Nanobody variants against putative heat shock protein 15

The nanobody covers a surface of strands and loops on putative heat shock protein 15 from Sphingomonadales. The strands present leucine and valine side chains, and several arginines lie in and around them.

Target sequence: MVPFGHGPSLRLDKFLWFVRLAPNRSSAQALAERGIVRLNGRRIDRAHAPVRIGDLITFPHGNAVRVIRVEQLPLRRGPASEAQTCYSAVTPGGEEGAGAPS

Starting nanobody: QVQLVETGGGLVQPGGSLRLSCTASGFTGNFISQYWVRQAPGKGLEWLSEINIDGSETLYADSVKGRFTISRDNAKNTLYLQMNSLQPDDTAVYFCAKFGPSPDNPSRIRVYWGQGTQVTVSS

This is the structural model for those sequences.
Amino acid sequence: MVPFGHGPSLRLDKFLWFVRLAPNRSSAQALAERGIVRLNGRRIDRAHAPVRIGDLITFPHGNAVRVIRVEQLPLRRGPASEAQTCYSAVTPGGEEGAGAPS
Amino acid sequence: QVQLVETGGGLVQPGGSLRLSCTASGFTGNFISQYWVRQAPGKGLEWLSEINIDGSETLYADSVKGRFTISRDNAKNTLYLQMNSLQPDDTAVYFCAKFGPSPDNPSRIRVYWGQGTQVTVSS
């Protein structure tokens, strides 16, 4: 069993591109380098920041901000249905945190 | 259990001011980062402001910069948002969000949400 924080990882830019949260690799890279993405609540500015299962990513998407939990690390940019299994949405009133009645 | 409770919302006229509070209970230690976001009817979440763990960095969305001020009081475990020069476009449910370790798995970071407080700007 791999300890938390030491398991497999995928570059942030590849993750966003593979799971179709960015339309191409250079857009994903630009997003990560502009300092507008948070990984586990901390600002990051490097496209190669390592993403692991269980991480939270906060990023702008359209006119809104999204928070997602990484559920799987994709090996490729697959179909949308495959991409959607790799993350779950985190929203107010969701299943995050011990304080929510859930 | 960790609870975040927002207060301070209400009805205010254009140009008015409100101060929102978000008090955390049931959490020991420091949150990694703390946020204010809002959601207008039929819209997605809009990030507004953020303060880091030691309070040394504050950030604002362009839409609120100069009008809103984030602050905190660690002794009261409370996050604040001072909102000035309010306009009808500021009408929304306002949420605080705080990132910190999960109680069940301290290696896992969770986002904790309040239940929200309604702000309505109307004449």

All structures and outcomes here come from computation, with nothing measured at the bench. Residues are numbered sequentially along each chain, not by an antibody scheme. Mutations are always in the nanobody, and each design is built on and compared with the running best, initially the starting sequence.

What does R108->W/V111->K do? In CDR3, R108 lies against the like-charged target R69, while V111 rests on target L56 and V90. This design is expected to be a far weaker binder and has no reliable pose. Placing lysine on a hydrophobic patch may cost more than removing the repulsion saves.

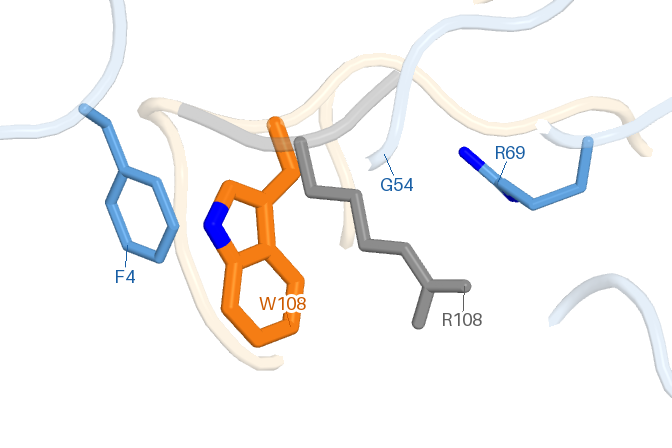
R108->W overlaid on the earlier pose, with the old side chain gray, the new one orange, and target F4, G54 and R69 blue. These views use one predicted model apiece and draw its polar contacts as dashes; the description keeps to bonds found in a majority of the models.

How does L59->S/I109->T fare? L59 in CDR2 touches target R43; I109 in CDR3 touches target N40 and hydrogen-bonds through its backbone to target R69. By the model, binding is about as likely, and the running best stays. S59 now hydrogen-bonds to R43, perhaps offsetting lost packing, and T109 keeps isoleucine's contacts.

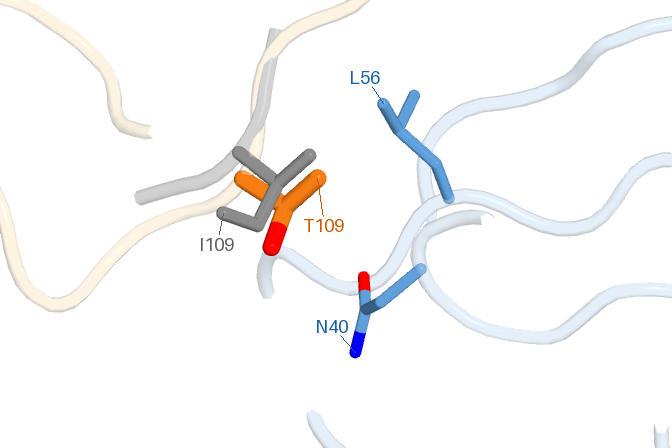
I109->T beside target N40 and L56.

What follows from F99->I/V111->Y? F99 in CDR3 covers target G41 and L56, sharing the leucine with V111. The model makes binding far less likely and cannot place the nanobody confidently. Losing a flat ring at one position and adding a bulky one at the other plausibly spoils the fit around L56.

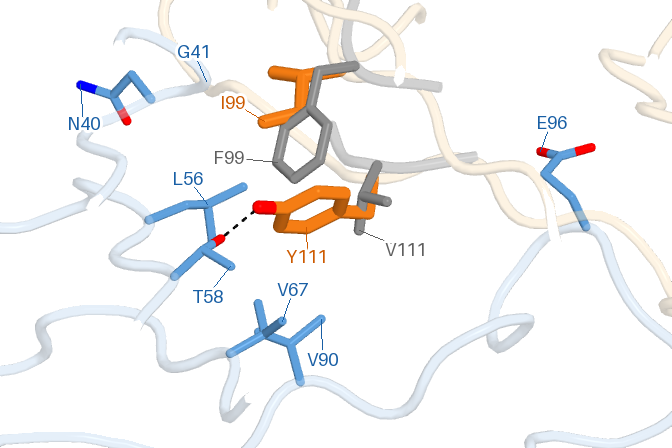
F99->I/V111->Y with target G41, L56, V67 and V90.

What about I32->T/S107->K? I32 in CDR1 leans on target R42, and S107 in CDR3 on target F4. A much weaker binder is expected, with no dependable pose. Threonine offers arginine's stalk less nonpolar surface, and lysine adds positive charge toward a basic target; either could matter.

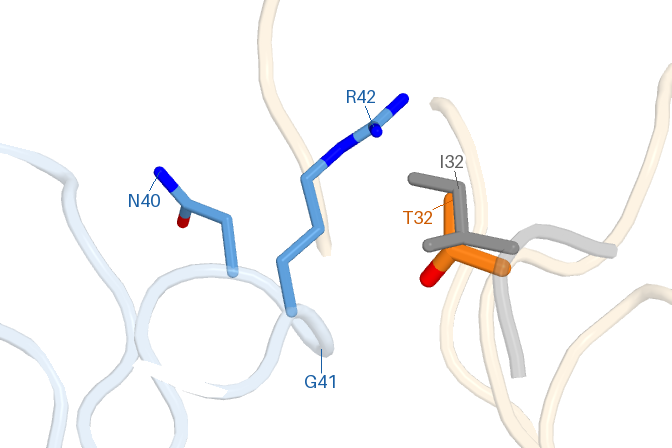
I32->T near target N40, G41 and R42.

How does S33->L/F99->V compare? S33 in CDR1 hydrogen-bonds to the backbone of target G41, which F99 also touches. The design is far less likely to bind, by the model, and its placement is uncertain. Leucine lacks the hydroxyl and valine the ring, so both holds on this glycine may be lost.

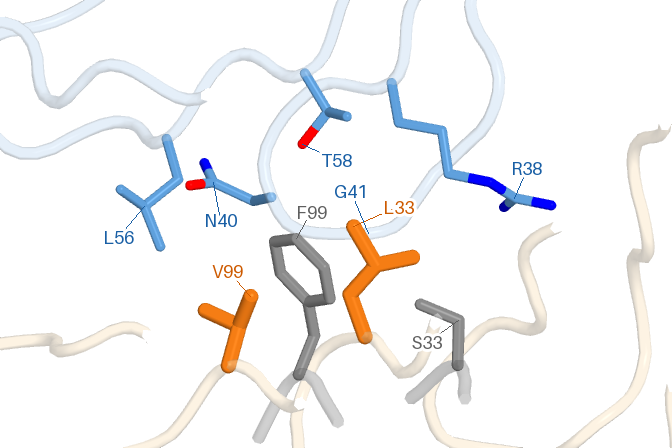
S33->L/F99->V among target R38, N40, G41 and L56.

What happens with E50->Q/Y112->D? E50 in CDR2 forms a salt bridge with target R38, whereas Y112 in CDR3 has no steady target contact. This is expected to be a much weaker binder. No clear pose emerges, but neutral glutamine cannot keep the salt bridge, and losing tyrosine might disturb CDR3 itself.

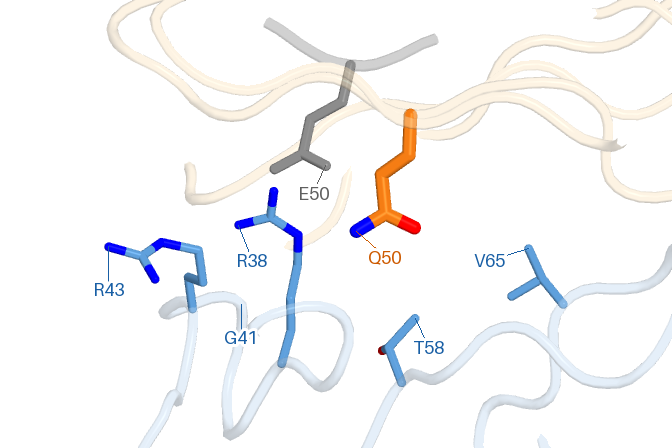
E50->Q with target R38, R43 and V65.

And N105->T/V111->D? N105 in CDR3 has no regular target partner, while V111 sits on target L56 and V90. Binding becomes far less likely, by the model, with no settled pose. The cost of burying aspartate against hydrocarbon is a likely cause, though the mutations are not separated.

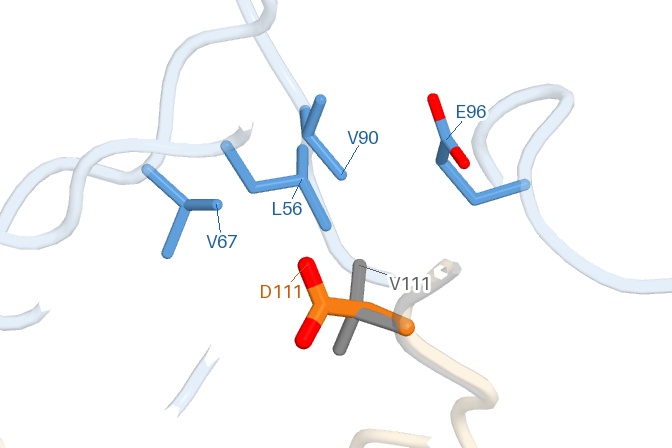
V111->D overlaid on the earlier pose, near target L56, V67, V90 and E96.

What comes of N105->D/S107->D? Of these CDR3 residues, only S107 steadily touches the target, at F4. The design is expected to bind about equally well and is not carried forward. D107 still touches F4, D105 stays unengaged, and binder I32 gains contact with target G41. This stretch seems to tolerate negative charge.

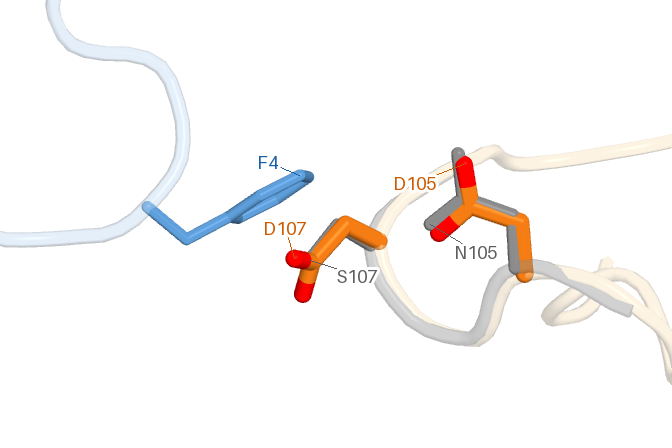
N105->D/S107->D with target F4.

Where does S102->D/I109->T lead? S102 in CDR3 makes no lasting target contact, and I109 meets target N40 and R69. The result is expected to be a stronger binder and becomes the running best, carrying both mutations forward. T109 keeps the same contacts and D102 gains none, so contacts do not explain the gain. Since I109->T earlier appeared in a neutral pair, long-range attraction between D102 and the basic target is one possibility.

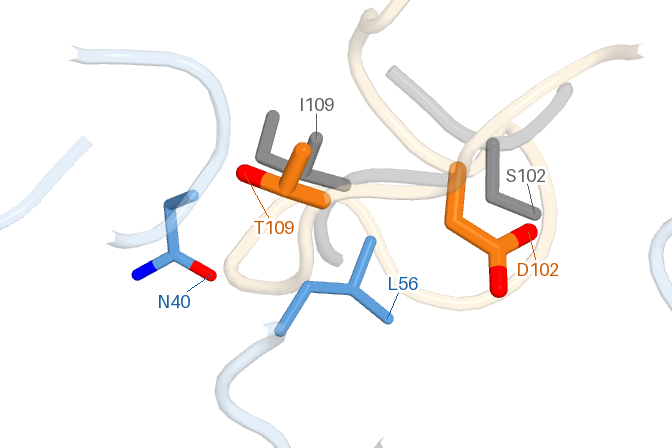
S102->D/I109->T with target N40 and L56.

What is the effect of F99->V/R108->L? F99 lies over target G41 and L56, and R108 beside target R69. By the model, this design is much less likely to bind, and it lacks a trustworthy pose. Valine may be too short to replace the ring, whatever leucine does to ease repulsion.

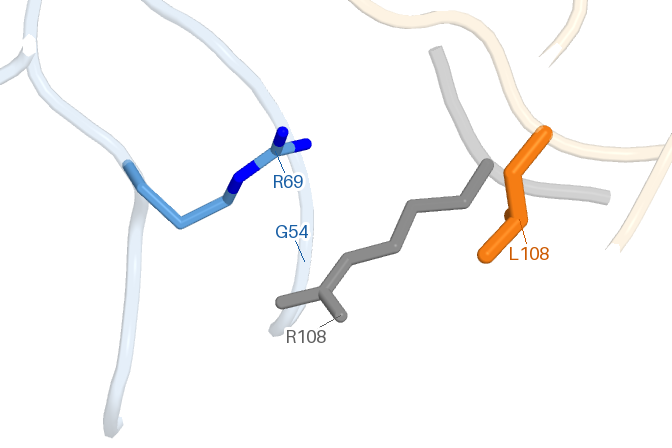
R108->L overlaid on the earlier pose, beside target G54 and R69.

How does I32->D/E50->W turn out? I32 contacts target R42, and E50 pairs with target R38. The expectation is a far weaker binder, with no convincing pose. Aspartate could attract R42 but gives up nonpolar packing, while tryptophan removes a salt bridge and may crowd the site.

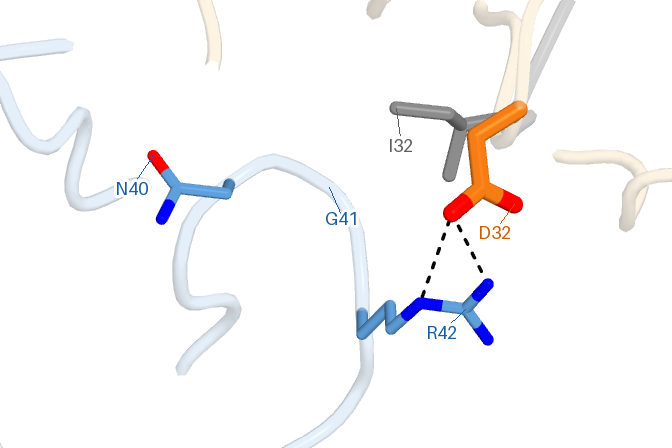
I32->D beside target N40, G41 and R42.

What about S33->T/T109->S? S33 bonds to the target's G41 backbone, and T109 engages target N40 and R69. The model finds binding far less likely and leaves the pose unresolved. Both hydroxyls survive, so shape may be responsible: an extra methyl could crowd position 33, or a missing one loosen position 109.

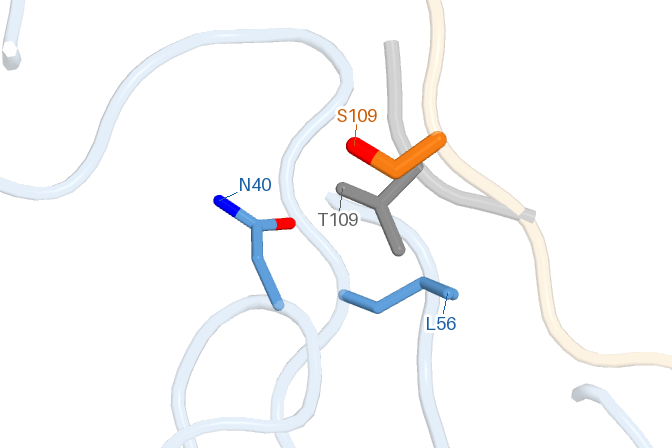
T109->S overlaid on the earlier pose, near target N40 and L56.

What does S33->L/V111->L bring? S33 supplies a hydrogen bond to target G41, and V111 fits against target L56 and V90. A much weaker binder is expected, and its contacts cannot be assigned. The lost hydroxyl might suffice, so it is unclear whether leucine also fits poorly at 111.

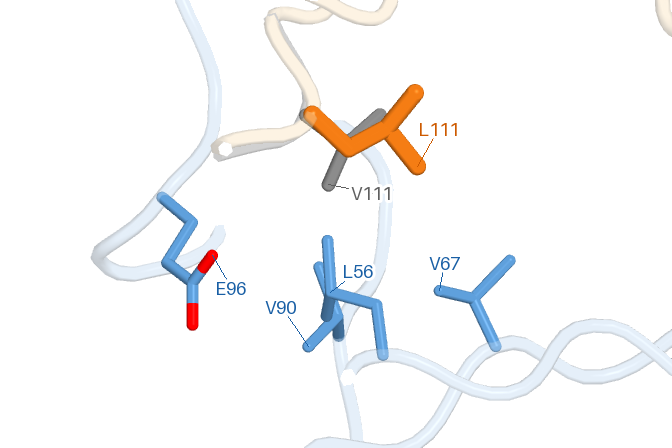
V111->L overlaid on the earlier pose, with target L56, V67 and V90.

How does R108->D/T109->L do? R108 sits close to target R69, which T109 bonds through its backbone while touching target N40. This design is far less likely to bind, by the model, and has no reliable pose. Aspartate should complement R69, so perhaps leucine fits badly, or R108 has a role beyond its charge.

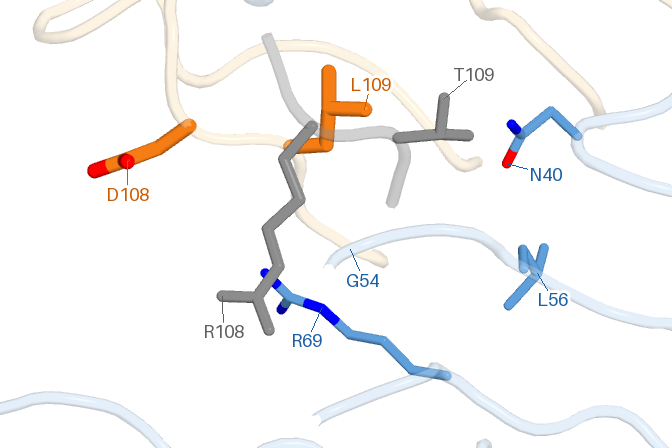
R108->D/T109->L among target N40, G54, L56 and R69.

What results from L59->E/F99->D? L59 rests against target R43, and F99 against target G41 and L56. The design is expected to be a far weaker binder, without a clear placement. Position 59 has already accepted serine, so suspicion falls mainly on putting a charge where the aromatic ring meets L56.

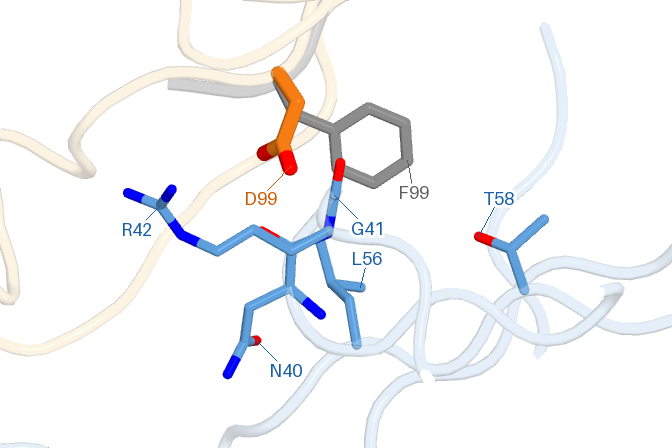
F99->D overlaid on the earlier pose, near target N40, G41 and L56.

And E50->A/V111->M? E50 pairs its charge with target R38, and V111 covers target L56 and V90. Binding is much less likely, by the model, and the pose is uncertain. Alanine cannot form the salt bridge, and long, flexible methionine may suit the patch less well than compact valine.

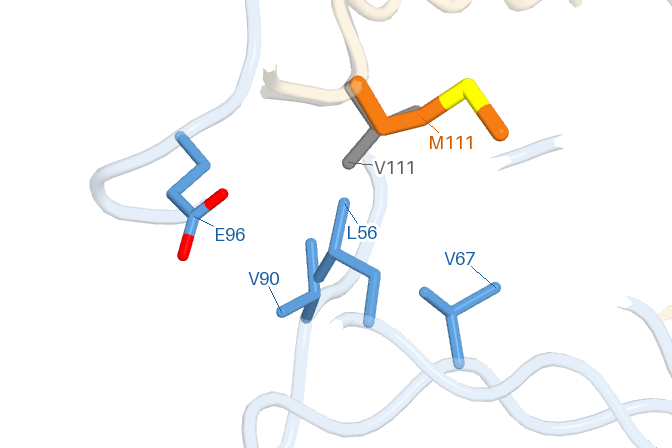
V111->M overlaid on the earlier pose, beside target L56, V67 and V90.

What happens with N30->S/I53->Q? Neither N30 in CDR1 nor I53 in CDR2 steadily touches the target. By the model, this design is more likely to bind, and it becomes the running best. Q53 hydrogen-bonds to target R42, while S30 remains unengaged. An amide accepting a bond from arginine plausibly explains the gain, though S30 could contribute indirectly.

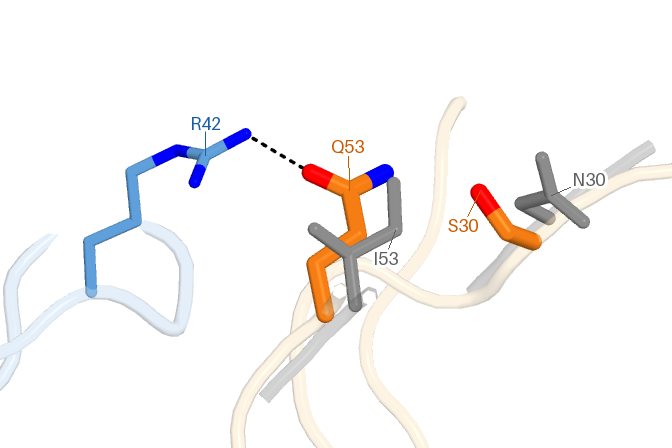
N30->S/I53->Q with target R42.

How does T109->Q/Y112->N fare? T109 meets target N40 and R69, and Y112 has no consistent target partner. A far weaker binder is expected, with no dependable pose. Glutamine lacks the branching near the backbone that threonine and isoleucine share, and tyrosine may help support the loop.

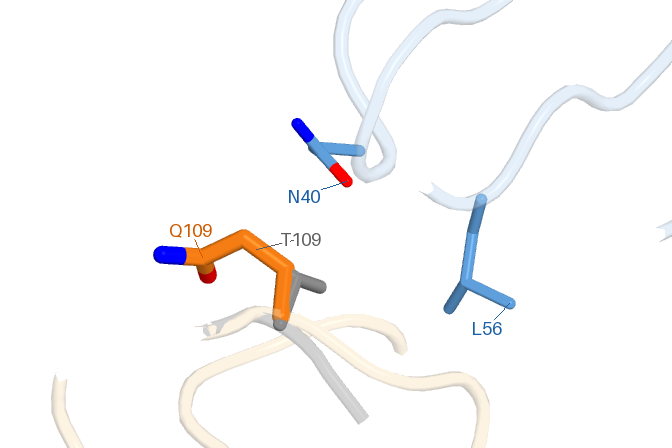
T109->Q overlaid on the earlier pose, near target N40 and L56.

The overall best design carries N30->S/I53->Q/S102->D/I109->T and is expected to be a far stronger binder than the start, although its interface is predicted with only moderate confidence.

Its sequence: QVQLVETGGGLVQPGGSLRLSCTASGFTGSFISQYWVRQAPGKGLEWLSEINQDGSETLYADSVKGRFTISRDNAKNTLYLQMNSLQPDDTAVYFCAKFGPDPDNPSRTRVYWGQGTQVTVSS

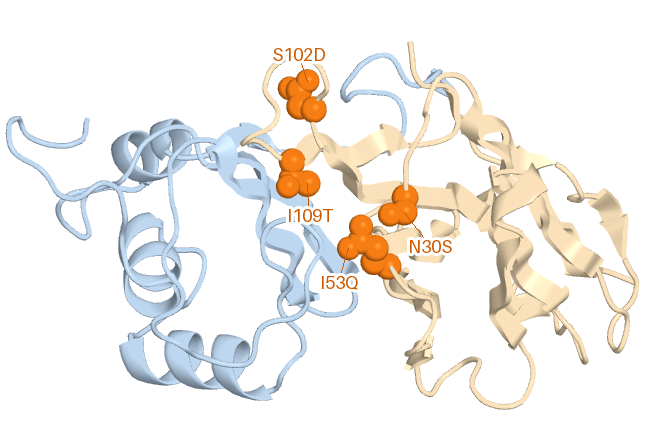
The whole final complex, with the target pale blue, the nanobody pale orange and side chains that differ from the start as orange spheres.

What, then, does this target want from a binder? The predictions favor a hydrophobic center, with aromatic F99 over target G41 and L56 and compact V111 on target L56 and V90. The framework, never varied here, extends it: L45 and W47 meet target V65, and L45, F95 and W113 meet target P92.

Around the target's arginines, the predictions favor acidic and polar partners. Binder E50 and E57 form salt bridges with target R38 and R43 respectively, Q53 bonds to target R42 while nonpolar I32 packs against it, and S33 and Y35 bond to the target's G41 backbone. Position 109 appears to suit threonine or isoleucine, whose branching may hold the backbone toward target R69. Aspartate is accommodated at binder positions 102, 105 and 107.

The predictions disfavor designs that put charge on the hydrophobic patch, remove the ring at 99 or the acid at 50, or enlarge 33 or 111, as well as those replacing I32, R108 or Y112. Because the mutations come in pairs, each single-position preference remains an inference.